Researcher: The target is a bacterial metal-sulfur cluster assembly factor: MLSKDELLELIRPVIDPEVGFSIVDMGLIYEAAHNEDGTVNVTMTLTTPMCPLGPQIADEVVATLEKHPDISQATLQWSFSPSWNPATMASDEVKWAMGIFS

The starting binder is a nanobody: QVQLQESGGGVVGPGGSLRLACAFSGRKFSDFQLAWFRQTPGEERDFVAAIDTSGGKTSYGDFVEGRFTITRDNAKNTVNLQMNFLKPEDTADYYCAALDGGLTRRPKVYWGQGTQVTVSS

Each chain is numbered sequentially, with no antibody numbering scheme. Where is the site?

Modeller: The nanobody's framework and CDR loops meet the target's helical D92, E93, W96 and A97, along with its loop residues P17, V19, G20 and F101. Every structure and binding effect here is computed, not measured. Each mutant is compared with the baseline, the best design so far.

Researcher: What does S59->K/L99->S do to the binder?

Modeller: It is predicted to bind worse. In CDR2, S59 hydrogen-bonds to the backbone of target F101; in CDR3, L99 rests against target W96 and A97. The mutant has no reliable pose, though a small polar serine plausibly covers that greasy surface poorly.

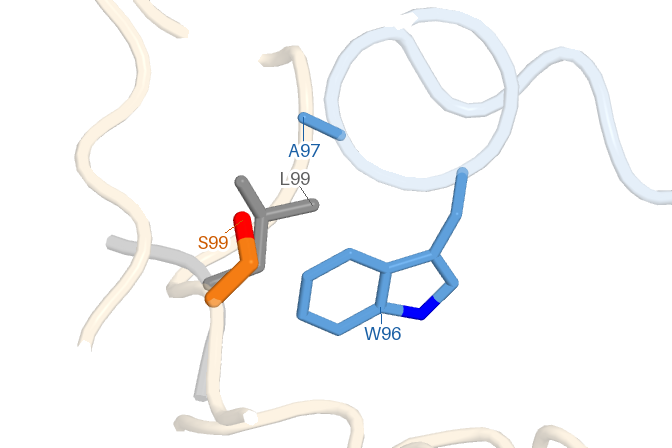
L99->S beside target W96 and A97, with the old side chain gray, the new one orange and the target blue. Throughout, dashed lines are the polar contacts of just the one model drawn; the discussion ignores those that don't recur across predictions.

Researcher: And G101->R, in CDR3?

Modeller: This edit is predicted to improve binding and joins the baseline. Glycine makes no steady contact, whereas arginine hydrogen-bonds to the backbone of target A97, probably because it offers a long-reaching donor. An approach between like charges, binder E44 and target D25, also disappears.

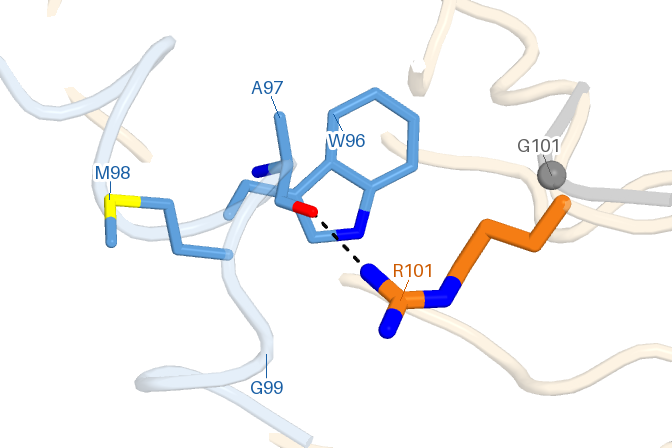
G101->R with target W96, A97, M98 and G99.

Researcher: What about D52->S/L103->P?

Modeller: Predicted binding is essentially unchanged, so the baseline stays. Neither position, in CDR2 and CDR3 respectively, holds a steady contact before or after.

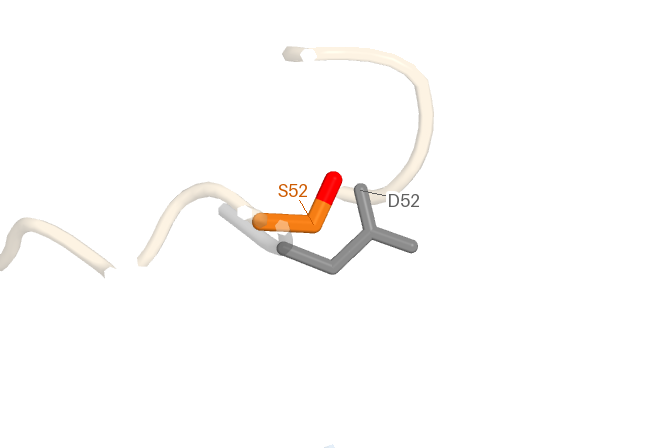
D52->S, with no target residue near enough to draw.

Researcher: How does L99->W/P107->M fare?

Modeller: It is far inferior by the score, with no dependable pose. In the baseline both CDR3 residues lie against target A97, and L99 also meets target W96. Crowding is possible, but the edits cannot be separated.

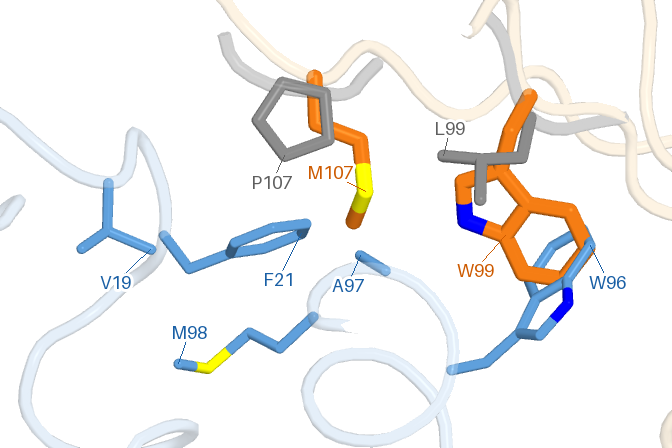
L99->W/P107->M laid onto the baseline pose, with target V19, F21, W96, A97 and M98.

Researcher: What comes of Q33->E/R106->P?

Modeller: The mutant is predicted to bind better and becomes the baseline. Position 33, in CDR1, only grazes target W96 either way. In CDR3, R106 hydrogen-bonds to the backbone of target P17 and lies along target P17, V19 and G20; proline keeps just G20. Contacts don't explain the gain, though proline might stiffen the loop.

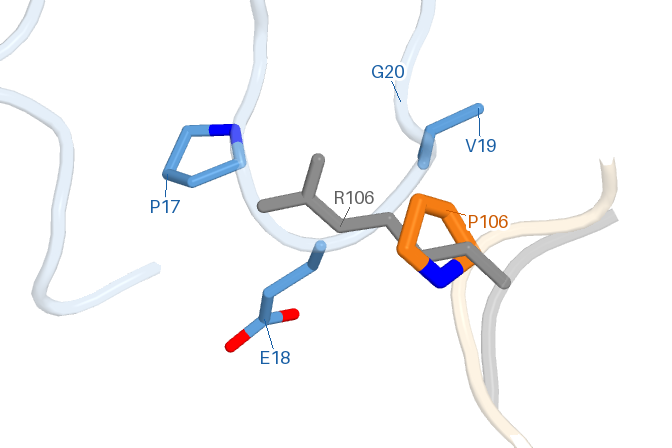
R106->P with target P17, E18, V19 and G20.

Researcher: And A35->R/P107->Y?

Modeller: These are predicted to impair binding severely, and no clear pose emerges. A35, in CDR1, sits against target W96, and P107 against target A97. A long, charged arginine may not fit where a methyl group does; tyrosine's part is unknown.

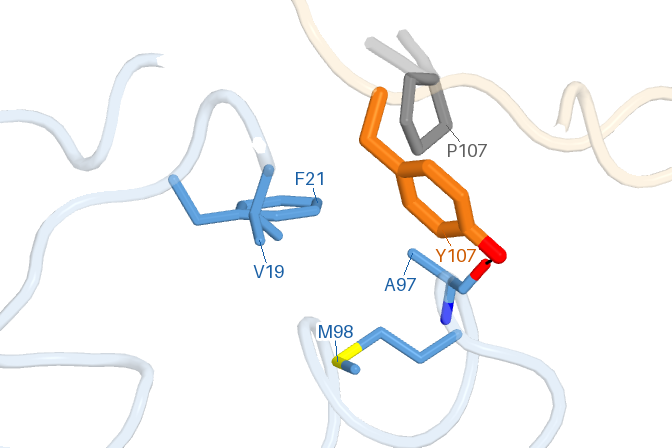
P107->Y with target V19, F21, A97 and M98.

Researcher: What happens with L34->M/V109->I?

Modeller: The score is about level, and neither edit is kept. Position 34, in CDR1, skims target W96 with either side chain. In CDR3, isoleucine extends valine's contact with target W96 to F21 and E93, while binder K57 gains a hydrogen bond to the backbone of target S102.

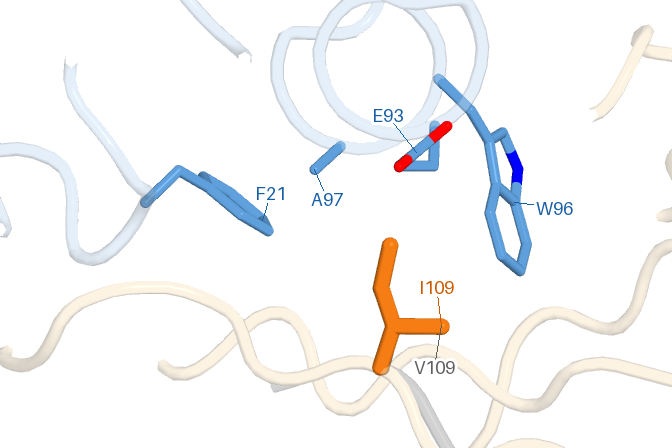
V109->I with target F21, E93, W96 and A97.

Researcher: How about E33->Y/L99->F?

Modeller: That mutant is predicted to bind much worse and has no trustworthy pose. Rings replace a glutamate brushing target W96 and a leucine seated on target W96 and A97. Either might be too bulky.

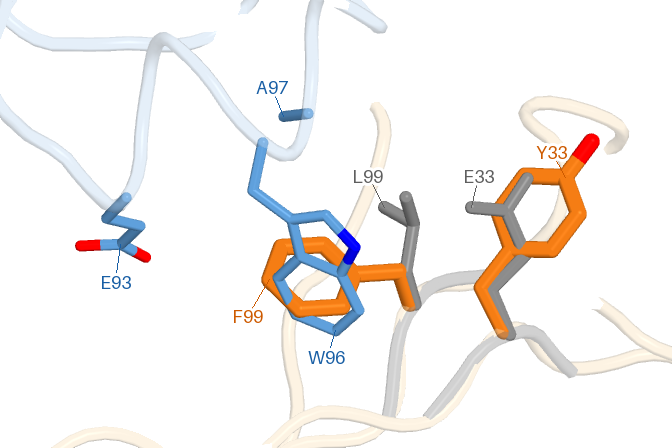
E33->Y/L99->F laid onto the baseline pose, with target E93, W96 and A97.

Researcher: What of A98->P/R105->A, both in CDR3?

Modeller: By the score, it is greatly inferior. Position 98 loses its faint touch on target W96, and 105 has no steady contact either way. Binder A97 trades packing on target W96 for a backbone hydrogen bond, binder E33 settles against that tryptophan, and binder K57 bonds to the backbone of target S102. Proline may distort the base of the loop, but that is an inference.

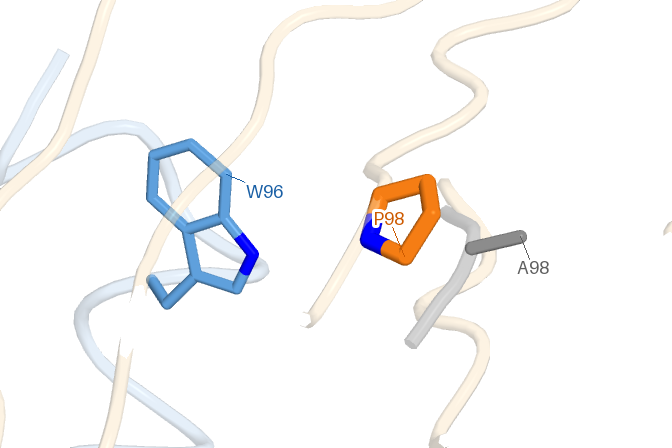
A98->P beside target W96.

Researcher: And R101->K/P106->V?

Modeller: The pair is predicted to impair binding sharply. In this baseline R101 hydrogen-bonds to the backbone of target W96 and A97; lysine makes no steady contact. Valine meets target G20 as proline does. Binder E33 and F47 gain contacts with target W96, apparently without compensating. Arginine's forked tip probably offers bonding that charge alone cannot, though valine may share the blame.

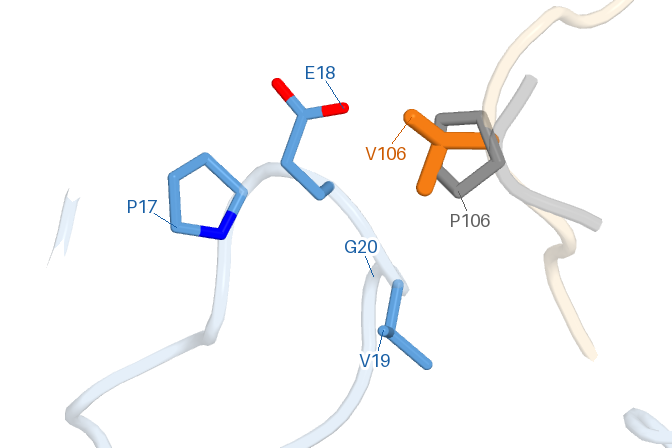
P106->V with target P17, E18, V19 and G20.

Researcher: What does S59->F/L99->V give?

Modeller: Its predicted binding is far worse. Phenylalanine leans on target F101 but gives up serine's hydrogen bond to that backbone. The shorter valine keeps target W96 and loses target A97. Either loss could matter.

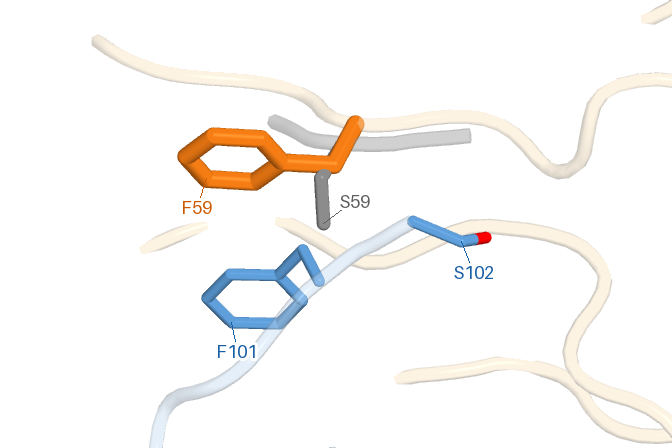
S59->F with target F101 and S102.

Researcher: And A35->F/L99->I?

Modeller: It is heavily inferior by the score, and its pose is uncertain. Both original residues rest on target W96, with L99 also on target A97. The ring adds bulk and isoleucine branches nearer the backbone, so either may spoil the fit.

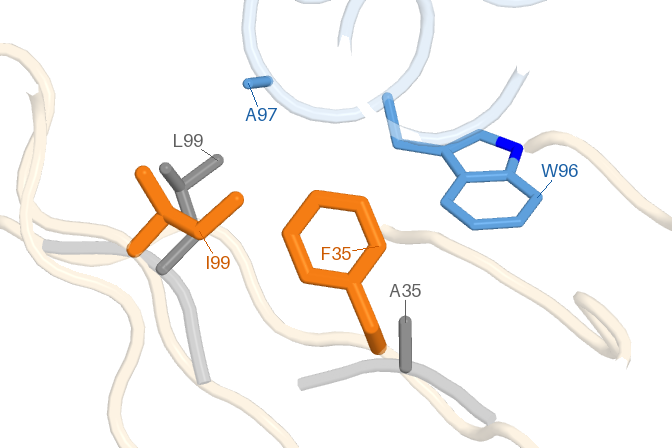
A35->F/L99->I with target W96 and A97.

Researcher: What about V109->I alone?

Modeller: It makes no real difference to predicted binding and is not kept. Isoleucine again adds target F21 and E93 to W96, suggesting spare room here but little reward for filling it.

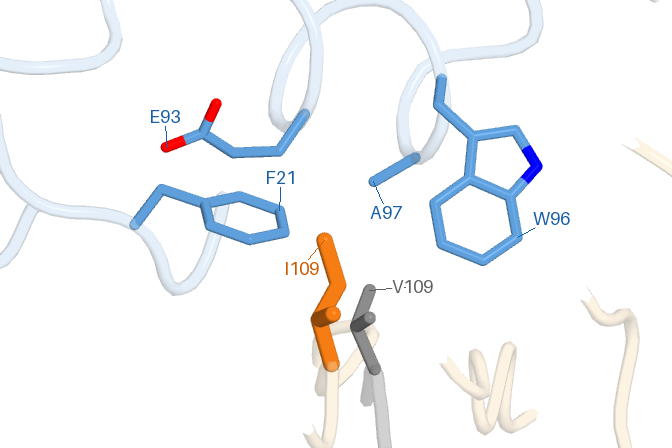
V109->I with target F21, E93, W96 and A97.

Researcher: How does E33->K/A50->F turn out?

Modeller: It is predicted to bind far worse, with no settled pose. A50, in CDR2, lies against target W96, where a ring could collide. The charge reversal at 33, which only skirts that tryptophan, may also contribute.

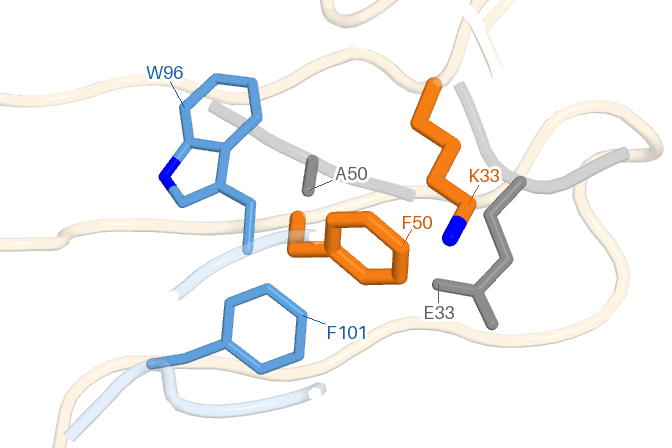
E33->K/A50->F with target W96 and F101.

Researcher: And S59->K/L99->K?

Modeller: These edits are predicted to impair binding greatly. K59 merely brushes target F101 and S102, without serine's hydrogen bond. K99 touches target W96 and bonds to its backbone but leaves target A97, to which binder R101 also loses its bond. Lysine seems a poor substitute for leucine's nonpolar cover, although it is not isolated.

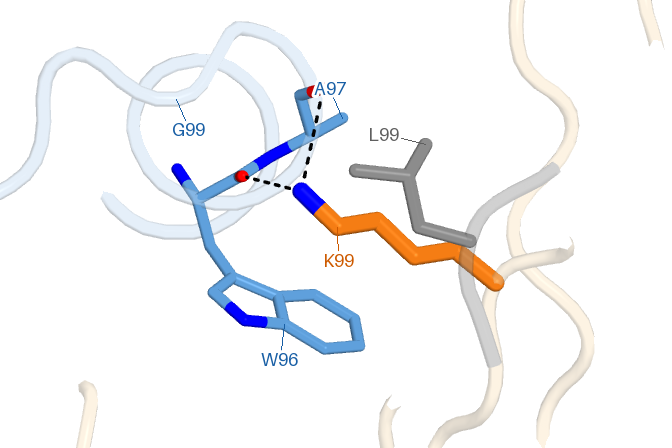
L99->K with target W96, A97 and G99.

Researcher: What does A35->M do by itself?

Modeller: The mutant is far inferior by the score and lacks a reliable pose. As a lone edit, it suggests that even a flexible, nonpolar chain overfills alanine's place against target W96.

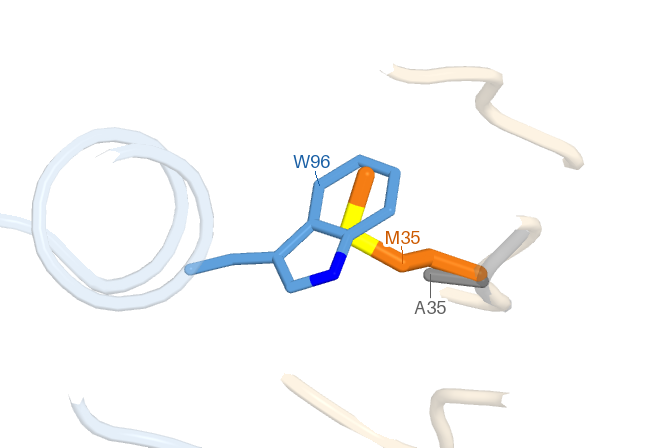
A35->M laid onto the baseline pose, beside target W96.

Researcher: And A35->V?

Modeller: It too is predicted to bind much worse, again without a clear pose. Valine is only modestly larger, so the space by target W96 looks very tight, consistent with the arginine and phenylalanine mutants.

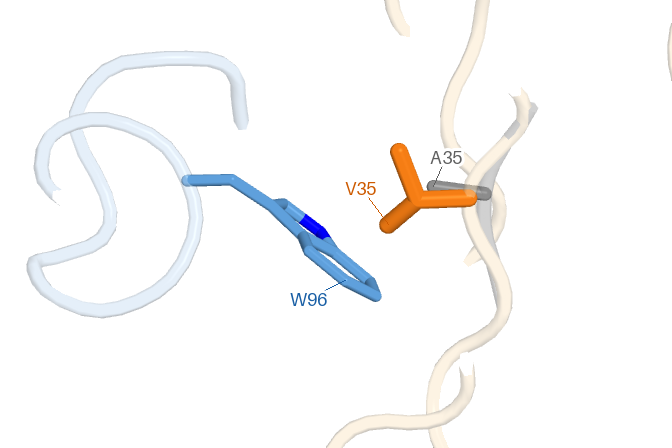
A35->V laid onto the baseline pose, beside target W96.

Researcher: What about L34->M/P107->W?

Modeller: This mutant is superior by the score, and both edits are kept. M34 still just grazes target W96. Where proline meets only target A97, tryptophan spreads over target V19, F21, A97 and M98, and its backbone hydrogen-bonds to that of V19. Binder E33 gains packing and a hydrogen bond with target W96, binder F47 reaches it too, and binder P106 leaves target G20.

Covering that hydrophobic patch probably explains the gain, since L34->M changes little in its earlier pairing, but P107->W is never tested alone. The methionine and tyrosine mutants at 107 may suffer from their partner edits at 99 and 35.

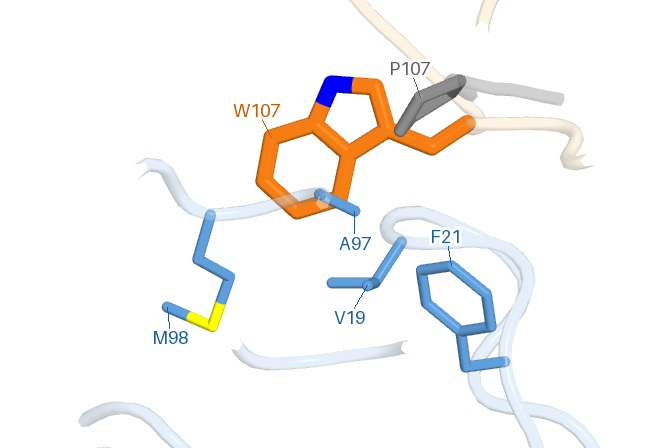
P107->W with target V19, F21, A97 and M98.

Researcher: Which design is best overall?

Modeller: That one, carrying Q33->E/L34->M/G101->R/R106->P/P107->W. It is predicted to bind far better than the start, with a confidently modelled interface: QVQLQESGGGVVGPGGSLRLACAFSGRKFSDFEMAWFRQTPGEERDFVAAIDTSGGKTSYGDFVEGRFTITRDNAKNTVNLQMNFLKPEDTADYYCAALDRGLTRPWKVYWGQGTQVTVSS

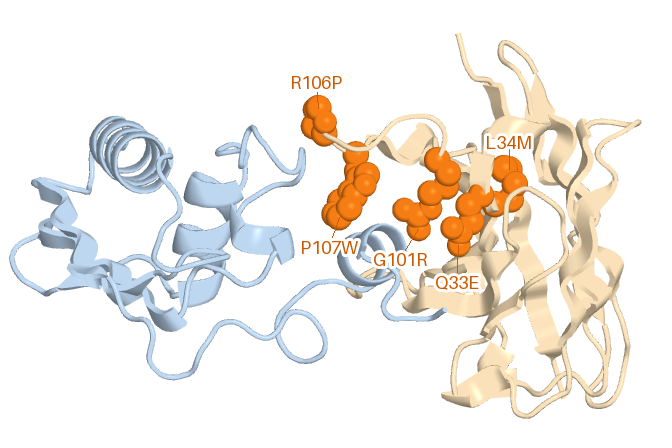
The final complex, with the target pale blue, the binder pale orange and side chains that differ from the start as orange spheres.

Researcher: So what does this target want from a binder?

Modeller: The predictions favor a snug pocket around target W96, lined by the binder's small A35, A50 and A97, aromatic F37 and F47, and aliphatic L99 and V109, with E33 supplying a hydrogen bond. They favor arginine at binder 101 to engage the target's backbone, and a broad tryptophan at 107 over target V19, F21, A97 and M98. In the framework, binder F47 and W111 hydrogen-bond to target D92 and E93 respectively.

Above all, they argue against enlarging binder A35. Every mutant replacing L99 is also predicted to bind worse, though each carries a second edit. That same caveat applies to avoiding a ring at binder 50, lysine or phenylalanine at 59, proline at 98 and lysine at 101. Extra contacts alone do not ensure better predicted binding.